# Side-chain substitutions in a nanobody against a bacterial heavy metal transporter

The target is a bacterial heavy metal transporter, and the sequence used here may represent a single domain of it. The binding site spans a helical face and the loops beside it.

Target sequence: MNKVTLKIEGMSCGHCVKAVTEALKKLVGVTDAEVAIGSATVTFDPGQVTLDRIKAAVEEEGYRVVSAG

The binder is a nanobody of 119 residues, with three binding loops, CDR1 to CDR3, on a supporting framework.

Starting sequence: EVQLVESGGGVVQPGGSLRLSCAASGSISGIRRVYWYRQAAGIERELIATIFRSGDTQEVDSVKGRFTISRDNSENTMYLQMNSLRAEDTGLYYCAAWVRDGDDIDDYWGQGTLVTVSS

The two are predicted to dock like this:
């Protein structure tokens, strides 16, 4: 299992936090997602899901991933 | 509001194939993803495959290479092609849609279609 923290721009409210949380937790290979305004910490299996898929899940909801580390 | 109707389940021998369909209707413009879940007796519902709005897909390792999720955009129908079926694939198969409409986020579920793999 790997853990990554995303820095996310464009999140301004609690509805944004819920959307990002569900987008990440419902990915095959993601076991946990802890999301706050501006950030998400994702625990995932790199054999099942890529970091690019994780970033895309956030960006598909209209937010911008600035960094991942 | 989204309604989902599954079809295509049935009884099949090990090694056989089935194709499940999930037809979506209602306010479908907000659908972001469609999932397939399965539920064997006595076990919690398991996510097995996802198709994203982009057309990208994921499948869990236990079905990867055997099951393929796909979509027919012209008919708002999603498919699960199941090949090389095994007894452990027996269960009730559900499609689900993750829908976002402004600030509202909802899951909508079909009633399920039964797949039985037995010799």
């Amino acid at each position: 299992m790997n853990k990554v923290t995303l820095k996310i721009e464009g999140m301004s409210c609690g509805h944004c936090v819920k959307a990002v949380t569900e987008a990440l937790k419902k990915l095959v290979g993601v076991t946990d997602a802890e999301v706050a305004i501006g950030s998400a910490t994702v625990t995932f299996d790199p054999g099942q899901v890529t970091l690019d898929r994780i970033k895309a899940a956030v960006e598909e909801e209209g937010y911008r991933v600035v960094s991942a580390g | 509001e989204v309604q989902l109707v599954e079809s295509g389940g049935g009884v099949v021998q090990p090694g056989g194939s089935l194709r499940l369909s999930c037809a979506a209707s209602g306010s479908i413009s907000g659908i972001r993803r469609v999932y397939w879940y399965r539920q064997a007796a006595g076990i919690e519902r398991e996510l097995i495959a996802t198709i994203f709005r982009s057309g990208d897909t994921q499948e869990v390792d236990s079905v990867k290479g055997r099951f393929t999720i796909s979509r027919d955009n012209s008919e708002n129908t999603m498919y699960l092609q199941m090949n090389s079926l095994r007894a452990e694939d027996t269960g009730l198969y559900y499609c689900a849609a993750w829908v976002r409409d402004g600030d509202d986020i909802d899951d909508y579920w079909g009633q399920g279609t039964l797949v039985t793999v037995s010799s």

All structures and binding effects here are computed, and none has been tested experimentally. Each mutant is made from, and compared with, the best design so far, called the template. Substitutions are always in the binder, and numbering runs sequentially along each chain, with no antibody scheme.

## Tryptophan 98 to aspartate

Does tryptophan 98 to aspartate at least match the template? No, its predicted binding falls short.

In CDR3, Trp98 hydrogen-bonds to the target's Glu22 and lies against Glu22, Ala23, Lys26 and Glu61. Aspartate offers only a salt bridge to Lys26, and neighboring binder residues lose contact with target Tyr63 and Lys18. A charge pair apparently cannot replace the broad ring.

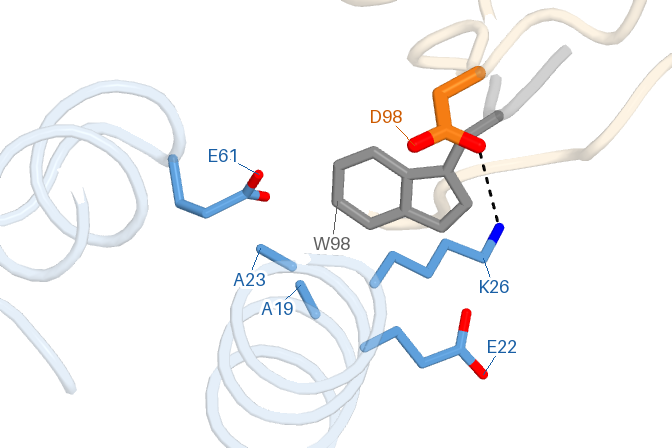
Tryptophan 98 to aspartate, with the old side chain gray, the new one orange, and target residues including Glu22 and Lys26 blue. Dashes in these pictures mark polar contacts in a single prediction; the discussion ignores those that don't recur across predictions.

## Arginine 32 to tryptophan, aspartate 56 to tyrosine

Where does arginine 32 to tryptophan with aspartate 56 to tyrosine rank? Far below the template in predicted binding.

Arg32 in CDR1 forms a salt bridge with target Glu61 and a hydrogen bond to the Glu60 backbone, while Asp56 in CDR2 pairs with target Arg53. The mutant cannot be placed reliably on the target, perhaps because both charge pairs are gone.

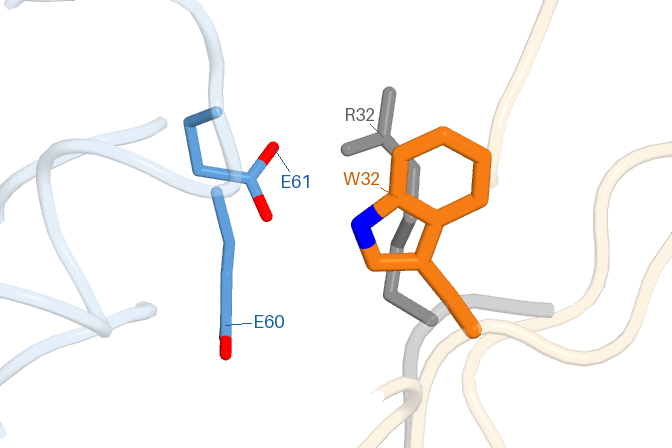
Arginine 32 to tryptophan, overlaid on the template's pose beside target Glu60 and Glu61.

## Arginine 33 to serine, arginine 100 to tyrosine

Should arginine 33 to serine with arginine 100 to tyrosine help engagement? No, the pair is expected to hinder it badly.

Arg33 in CDR1 rests on target Ala23 and hydrogen-bonds to its backbone. Arg100 in CDR3 bonds to target Glu61 and Tyr63. No dependable binding geometry emerges, and removing two positive charges beside an acidic helix is a plausible cause.

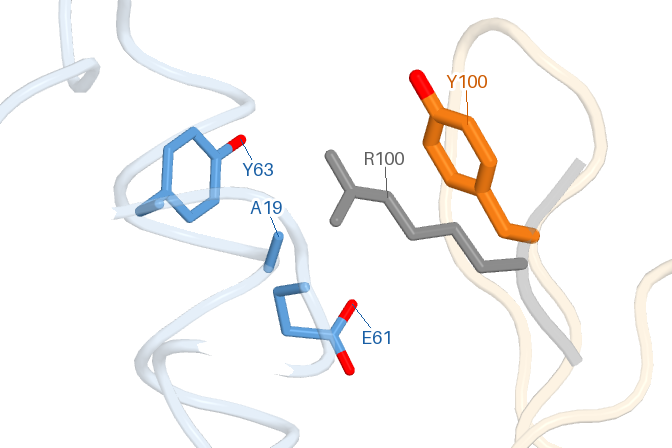
Arginine 100 to tyrosine near target Ala19, Glu61 and Tyr63.

## Aspartate 56 to glutamine, arginine 100 to tyrosine

How would binding shift with aspartate 56 to glutamine and arginine 100 to tyrosine? It is predicted to weaken sharply.

Neutral replacements cannot keep the template's salt bridges to target Arg53 and Glu61, and the mutant's position is uncertain. Tyr100 is shared with the previous mutant, but neither isolates its effect.

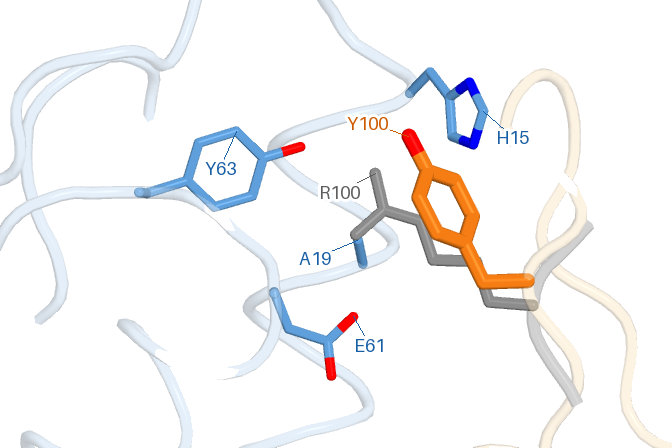
Arginine 100 to tyrosine with target His15, Ala19, Glu61 and Tyr63.

## Glutamine 58 to glutamate, aspartate 103 to tyrosine

Is glutamine 58 to glutamate with aspartate 103 to tyrosine beneficial? No, it is detrimental to modeled binding.

Gln58 in CDR2 touches target Val28 and hydrogen-bonds to its backbone. Glutamate touches Val28 and Arg53 but loses that bond, possibly because it lacks the amide's donor group. Position 103 in CDR3 stays against target His15. The mutant slips despite a new salt bridge from binder Arg33 to target Glu60.

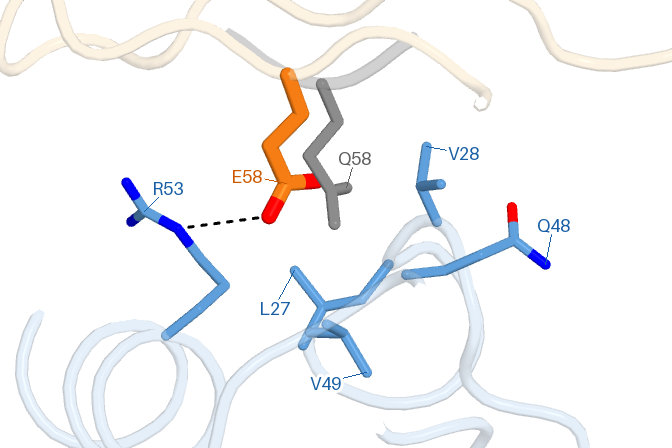
Glutamine 58 to glutamate among target Val28, Gln48 and Arg53.

## Threonine 50 to isoleucine

Does threonine 50 to isoleucine clear the bar set by the template? Yes, and it surpasses it in predicted binding.

Thr50 in CDR2 only grazes target Val28, whereas isoleucine settles against both Leu27 and Val28. Trading a hydroxyl for a longer hydrocarbon branch probably suits this hydrophobic loop. Binder Arg33 also gains a hydrogen bond to the target's Lys26 backbone, though binder Asp107 now sits near the like-charged target Glu22. This mutant becomes the template.

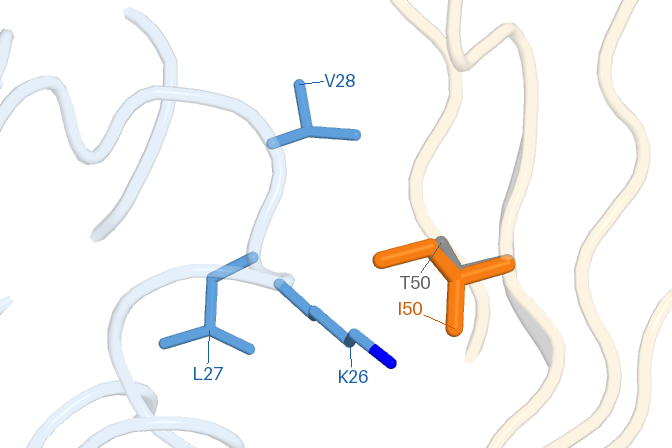
Threonine 50 to isoleucine beside target Lys26, Leu27 and Val28.

## Arginine 33 to tyrosine, aspartate 56 to serine

How does arginine 33 to tyrosine with aspartate 56 to serine compare? Its computed binding ranks far below the template's.

The template's Arg33 bonds to the target backbone at Ala23 and Lys26, an arrangement tyrosine is unlikely to copy. Serine, meanwhile, lacks the charge that pairs Asp56 with target Arg53. The resulting complex is too uncertain to read contacts from.

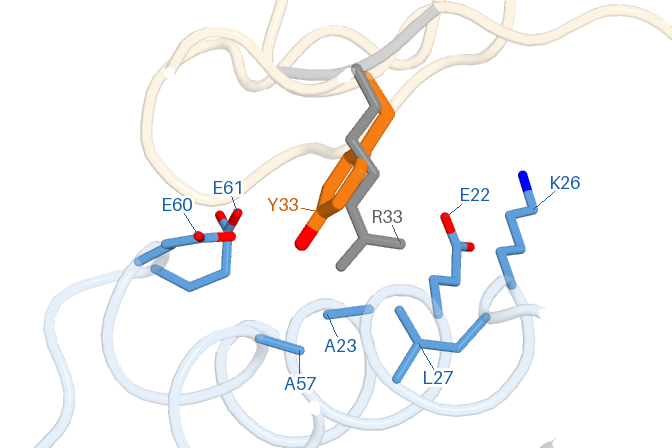
Arginine 33 to tyrosine, superimposed on the template's pose near target Ala23, Lys26 and Glu60.

## Arginine 33 to phenylalanine, isoleucine 50 to tryptophan

Would you expect arginine 33 to phenylalanine with isoleucine 50 to tryptophan to help? No, predicted engagement suffers greatly.

Phenylalanine cannot donate Arg33's hydrogen bonds, and tryptophan may be too bulky for Ile50's place against target Leu27 and Val28. Without a trustworthy bound structure, both explanations remain inferences.

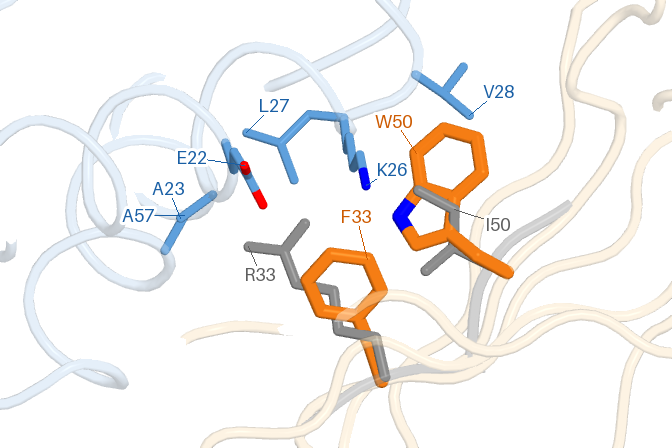
Arginine 33 to phenylalanine and isoleucine 50 to tryptophan, laid onto the template's pose by target Ala23, Leu27 and Val28.

## Valine 34 to methionine, tyrosine 35 to phenylalanine

What happens to binding with valine 34 to methionine and tyrosine 35 to phenylalanine? It is predicted to strengthen.

In CDR1, position 34 makes no lasting target contact before or after, and either ring at position 35 lies against target Lys26. Binder Trp98 picks up packing with that lysine, as it had in the starting design. These small differences do not clearly explain the gain or assign it to either substitution. Both enter the template.

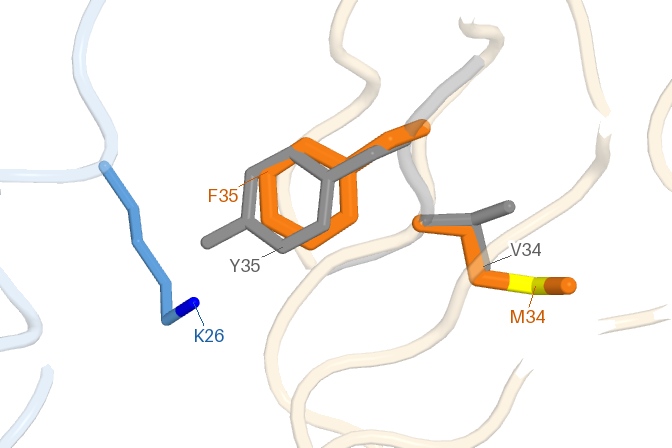
Tyrosine 35 to phenylalanine and valine 34 to methionine with target Lys26.

## Aspartate 103 to asparagine, isoleucine 105 to tyrosine

Can aspartate 103 to asparagine with isoleucine 105 to tyrosine be counted as a benefit? Yes, modeled binding improves.

Asn103 keeps the contact with target His15. Further along CDR3, Ile105 touched target Lys18 and Ala19, while tyrosine spans Ala19 and Glu61 and hydrogen-bonds to the latter. Binder Arg32 adds packing against Glu61, and binder Asp107 no longer crowds target Glu22. The new bond and the reduced negative charge may both help on this glutamate-rich face. The template takes on both substitutions.

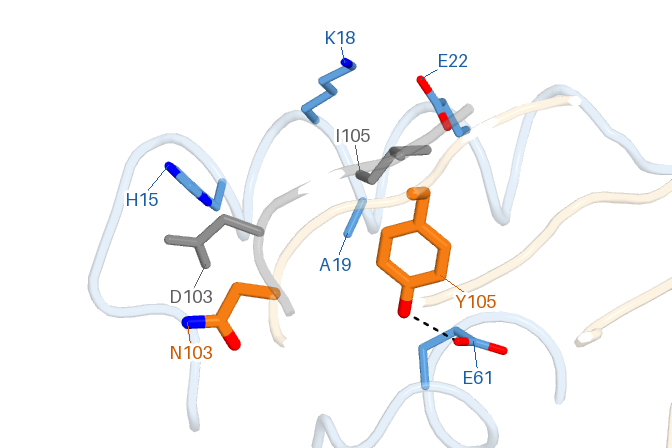
Isoleucine 105 to tyrosine and aspartate 103 to asparagine near target His15, Ala19 and Glu61.

## Phenylalanine 52 to aspartate, aspartate 107 to glutamine

Does phenylalanine 52 to aspartate with aspartate 107 to glutamine hold up against the template? No, its predicted binding falls far short.

Phe52 in CDR2 covers target Leu27 and Arg53, and Asp107 in CDR3 forms a salt bridge with target Lys26. The mutant has no convincing placement, perhaps because it brings a charge to a leucine while giving up a charge pair elsewhere.

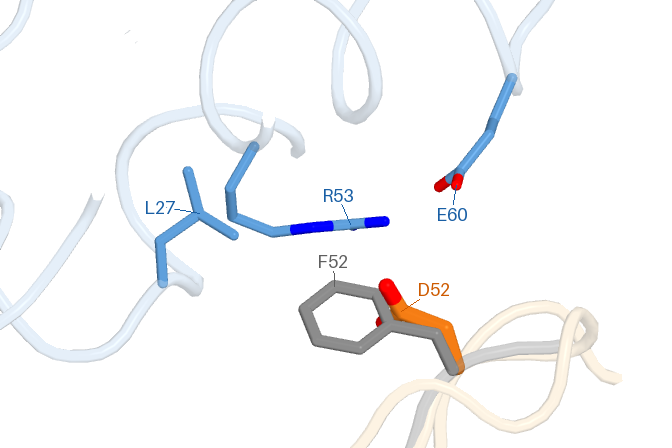
Phenylalanine 52 to aspartate, overlaid on the template's pose near target Leu27, Arg53 and Glu60.

## Phenylalanine 52 to tyrosine, tyrosine 105 to histidine

Where should phenylalanine 52 to tyrosine with tyrosine 105 to histidine be ranked? Far beneath the template in computed binding.

Tyr52 still meets target Arg53, but both it and binder Ile50 lose target Leu27. His105 stays on target Ala19 and hydrogen-bonds to Glu22 and Glu61. Binder Arg33 trades its packing on target Ala23 and its bond to the Lys26 backbone for packing on Lys26 and a salt bridge with Glu60. The added polar contacts seemingly cannot repay these losses, though either substitution could be responsible.

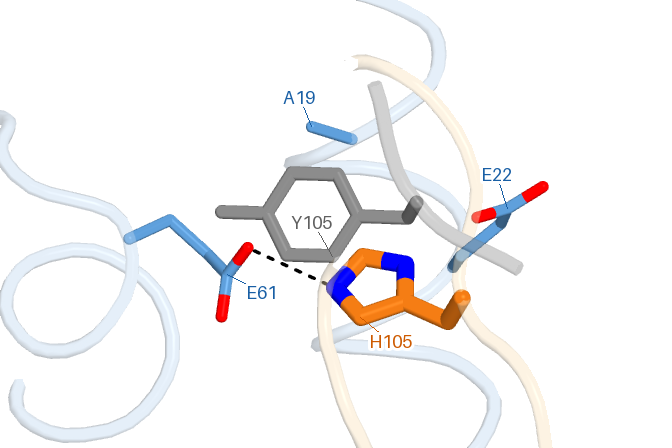
Tyrosine 105 to histidine beside target Ala19, Glu22 and Glu61.

## Phenylalanine 52 to glutamine, glutamine 58 to tyrosine

Is phenylalanine 52 to glutamine with glutamine 58 to tyrosine likely to aid engagement? No, it is expected to be a severe hindrance.

The pair removes the ring on target Leu27 and the amide at the target's Val28 backbone. Disturbing two holds on the same loop may be why no reliable complex emerges.

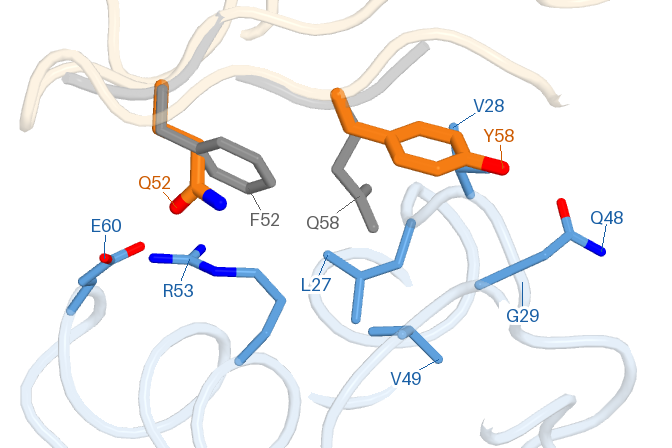
Glutamine 58 to tyrosine and phenylalanine 52 to glutamine, superimposed on the template's pose by target Leu27, Val28 and Arg53.

## Arginine 33 to glutamine, isoleucine 50 to threonine

Which way does binding move with arginine 33 to glutamine and isoleucine 50 to threonine? The prediction is a steep drop.

Glutamine is neutral and shorter than arginine, so it may miss the target backbone at Ala23 and Lys26. Threonine undoes the earlier substitution beside target Leu27 and Val28. The binder's orientation is left unresolved, although the starting design accommodates Thr50, which hints that losing Arg33 contributes.

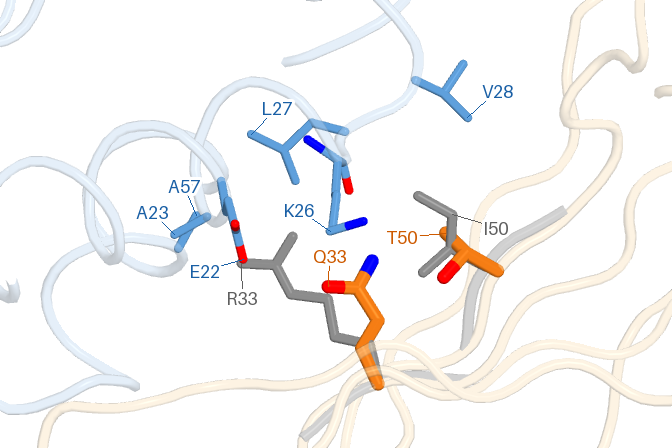
Arginine 33 to glutamine and isoleucine 50 to threonine, laid onto the template's pose near target Ala23, Lys26 and Val28.

## Isoleucine 50 to arginine, serine 54 to asparagine

Is isoleucine 50 to arginine with serine 54 to asparagine an advantage? No, it is highly detrimental to predicted binding.

Ser54 in CDR2 merely brushes target Glu60, while Ile50 sits against target Leu27 and Val28. A long, charged side chain at that hydrophobic patch is the likelier problem, but the substitutions come together and yield no dependable structure.

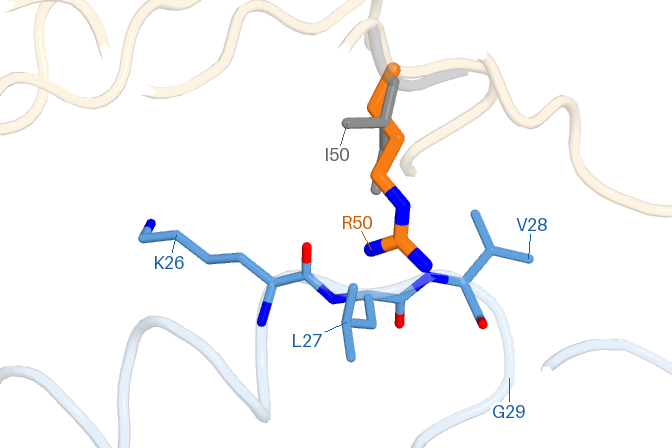
Isoleucine 50 to arginine, overlaid on the template's pose beside target Leu27 and Val28.

## Glutamine 58 to valine

Is the glutamine 58 to valine mutant at least as good as the template? No, its modeled binding misses by a wide margin.

This substitution alone leaves the binder without a credible placement. Valine might seem a natural neighbor for target Val28, but it is shorter than glutamine and its side chain cannot hydrogen-bond. Together with the glutamate and tyrosine mutants, this suggests that the position needs a well-placed amide.

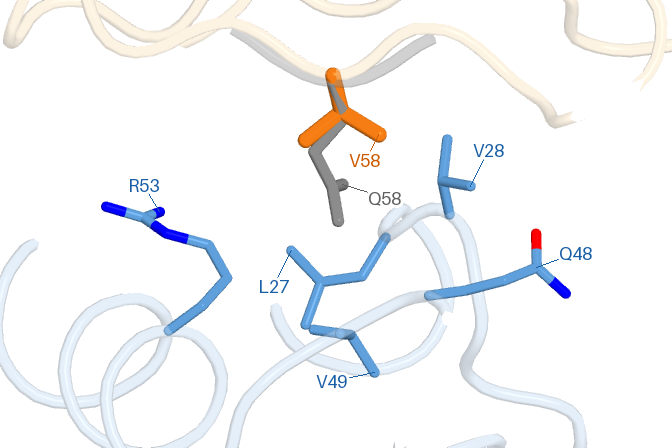
Glutamine 58 to valine, superimposed on the template's pose near target Val28, Gln48 and Val49.

## Tyrosine 105 to asparagine

How does tyrosine 105 to asparagine rank against the template? Far lower in predicted binding.

Where tyrosine lies across target Ala19 and Glu61 and bonds to the glutamate, asparagine only skims Ala19, Glu22 and Glu61. Binder Trp98 also loses its hydrogen bond to target Glu22, although binder Gln58 gains one to the target's Gln48 backbone. A small polar group is probably too short to fill this space.

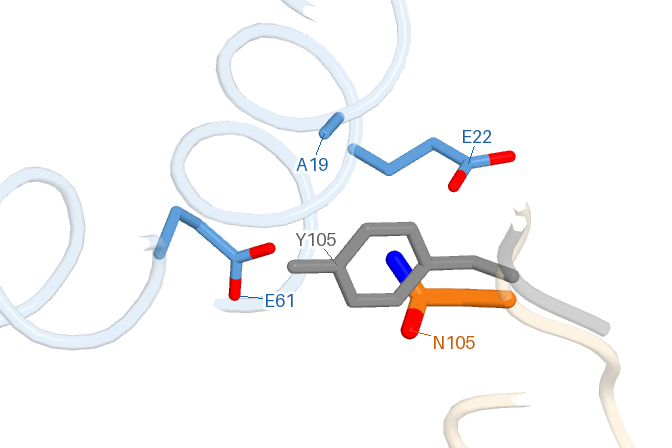
Tyrosine 105 to asparagine with target Ala19, Glu22 and Glu61.

## The design and its target

The best design carries threonine 50 to isoleucine, valine 34 to methionine, tyrosine 35 to phenylalanine, aspartate 103 to asparagine and isoleucine 105 to tyrosine. It is predicted to bind far better than the start, and its interface is modeled with confidence.

Final sequence: EVQLVESGGGVVQPGGSLRLSCAASGSISGIRRMFWYRQAAGIERELIAIIFRSGDTQEVDSVKGRFTISRDNSENTMYLQMNSLRAEDTGLYYCAAWVRDGNDYDDYWGQGTLVTVSS

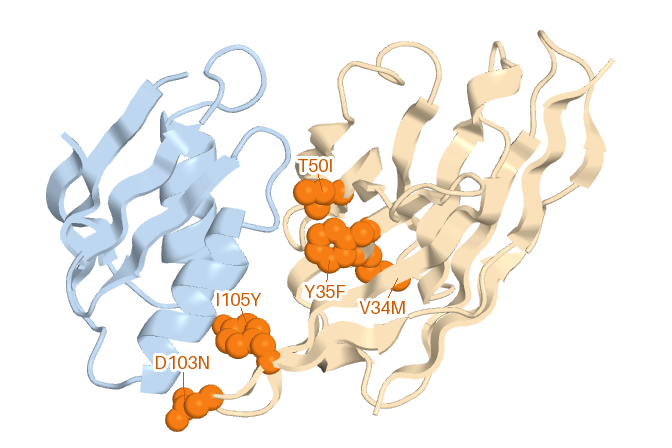
The whole final complex, with the target pale blue, the binder pale orange and side chains that differ from the start as orange spheres.

At the target's Leu27 and Val28 loop, the predictions favor fitted hydrophobic side chains: isoleucine at binder position 50 and phenylalanine at 52, alongside framework Leu47 and Val60. They also favor glutamine at 58, which bonds to the loop's backbone.

Across the helices, they favor large rings that can also hydrogen-bond, with binder Trp98 reaching target Glu22 and binder Tyr105 reaching target Glu61. Met34 with Phe35, and Asn103 with Tyr105, improve the design as pairs.

The preferred designs also keep binder Arg33 on the target backbone, plus salt bridges from binder Arg32, Asp56 and Asp107 to target Glu61, Arg53 and Lys26, respectively. The evidence for these comes only from double mutants, so their individual worth is less certain.

The predictions argue most directly against shrinking binder positions 58, 98 or 105. More tentatively, they disfavor polar or oversized side chains at 50 and 52, and any replacement of the arginine at 33.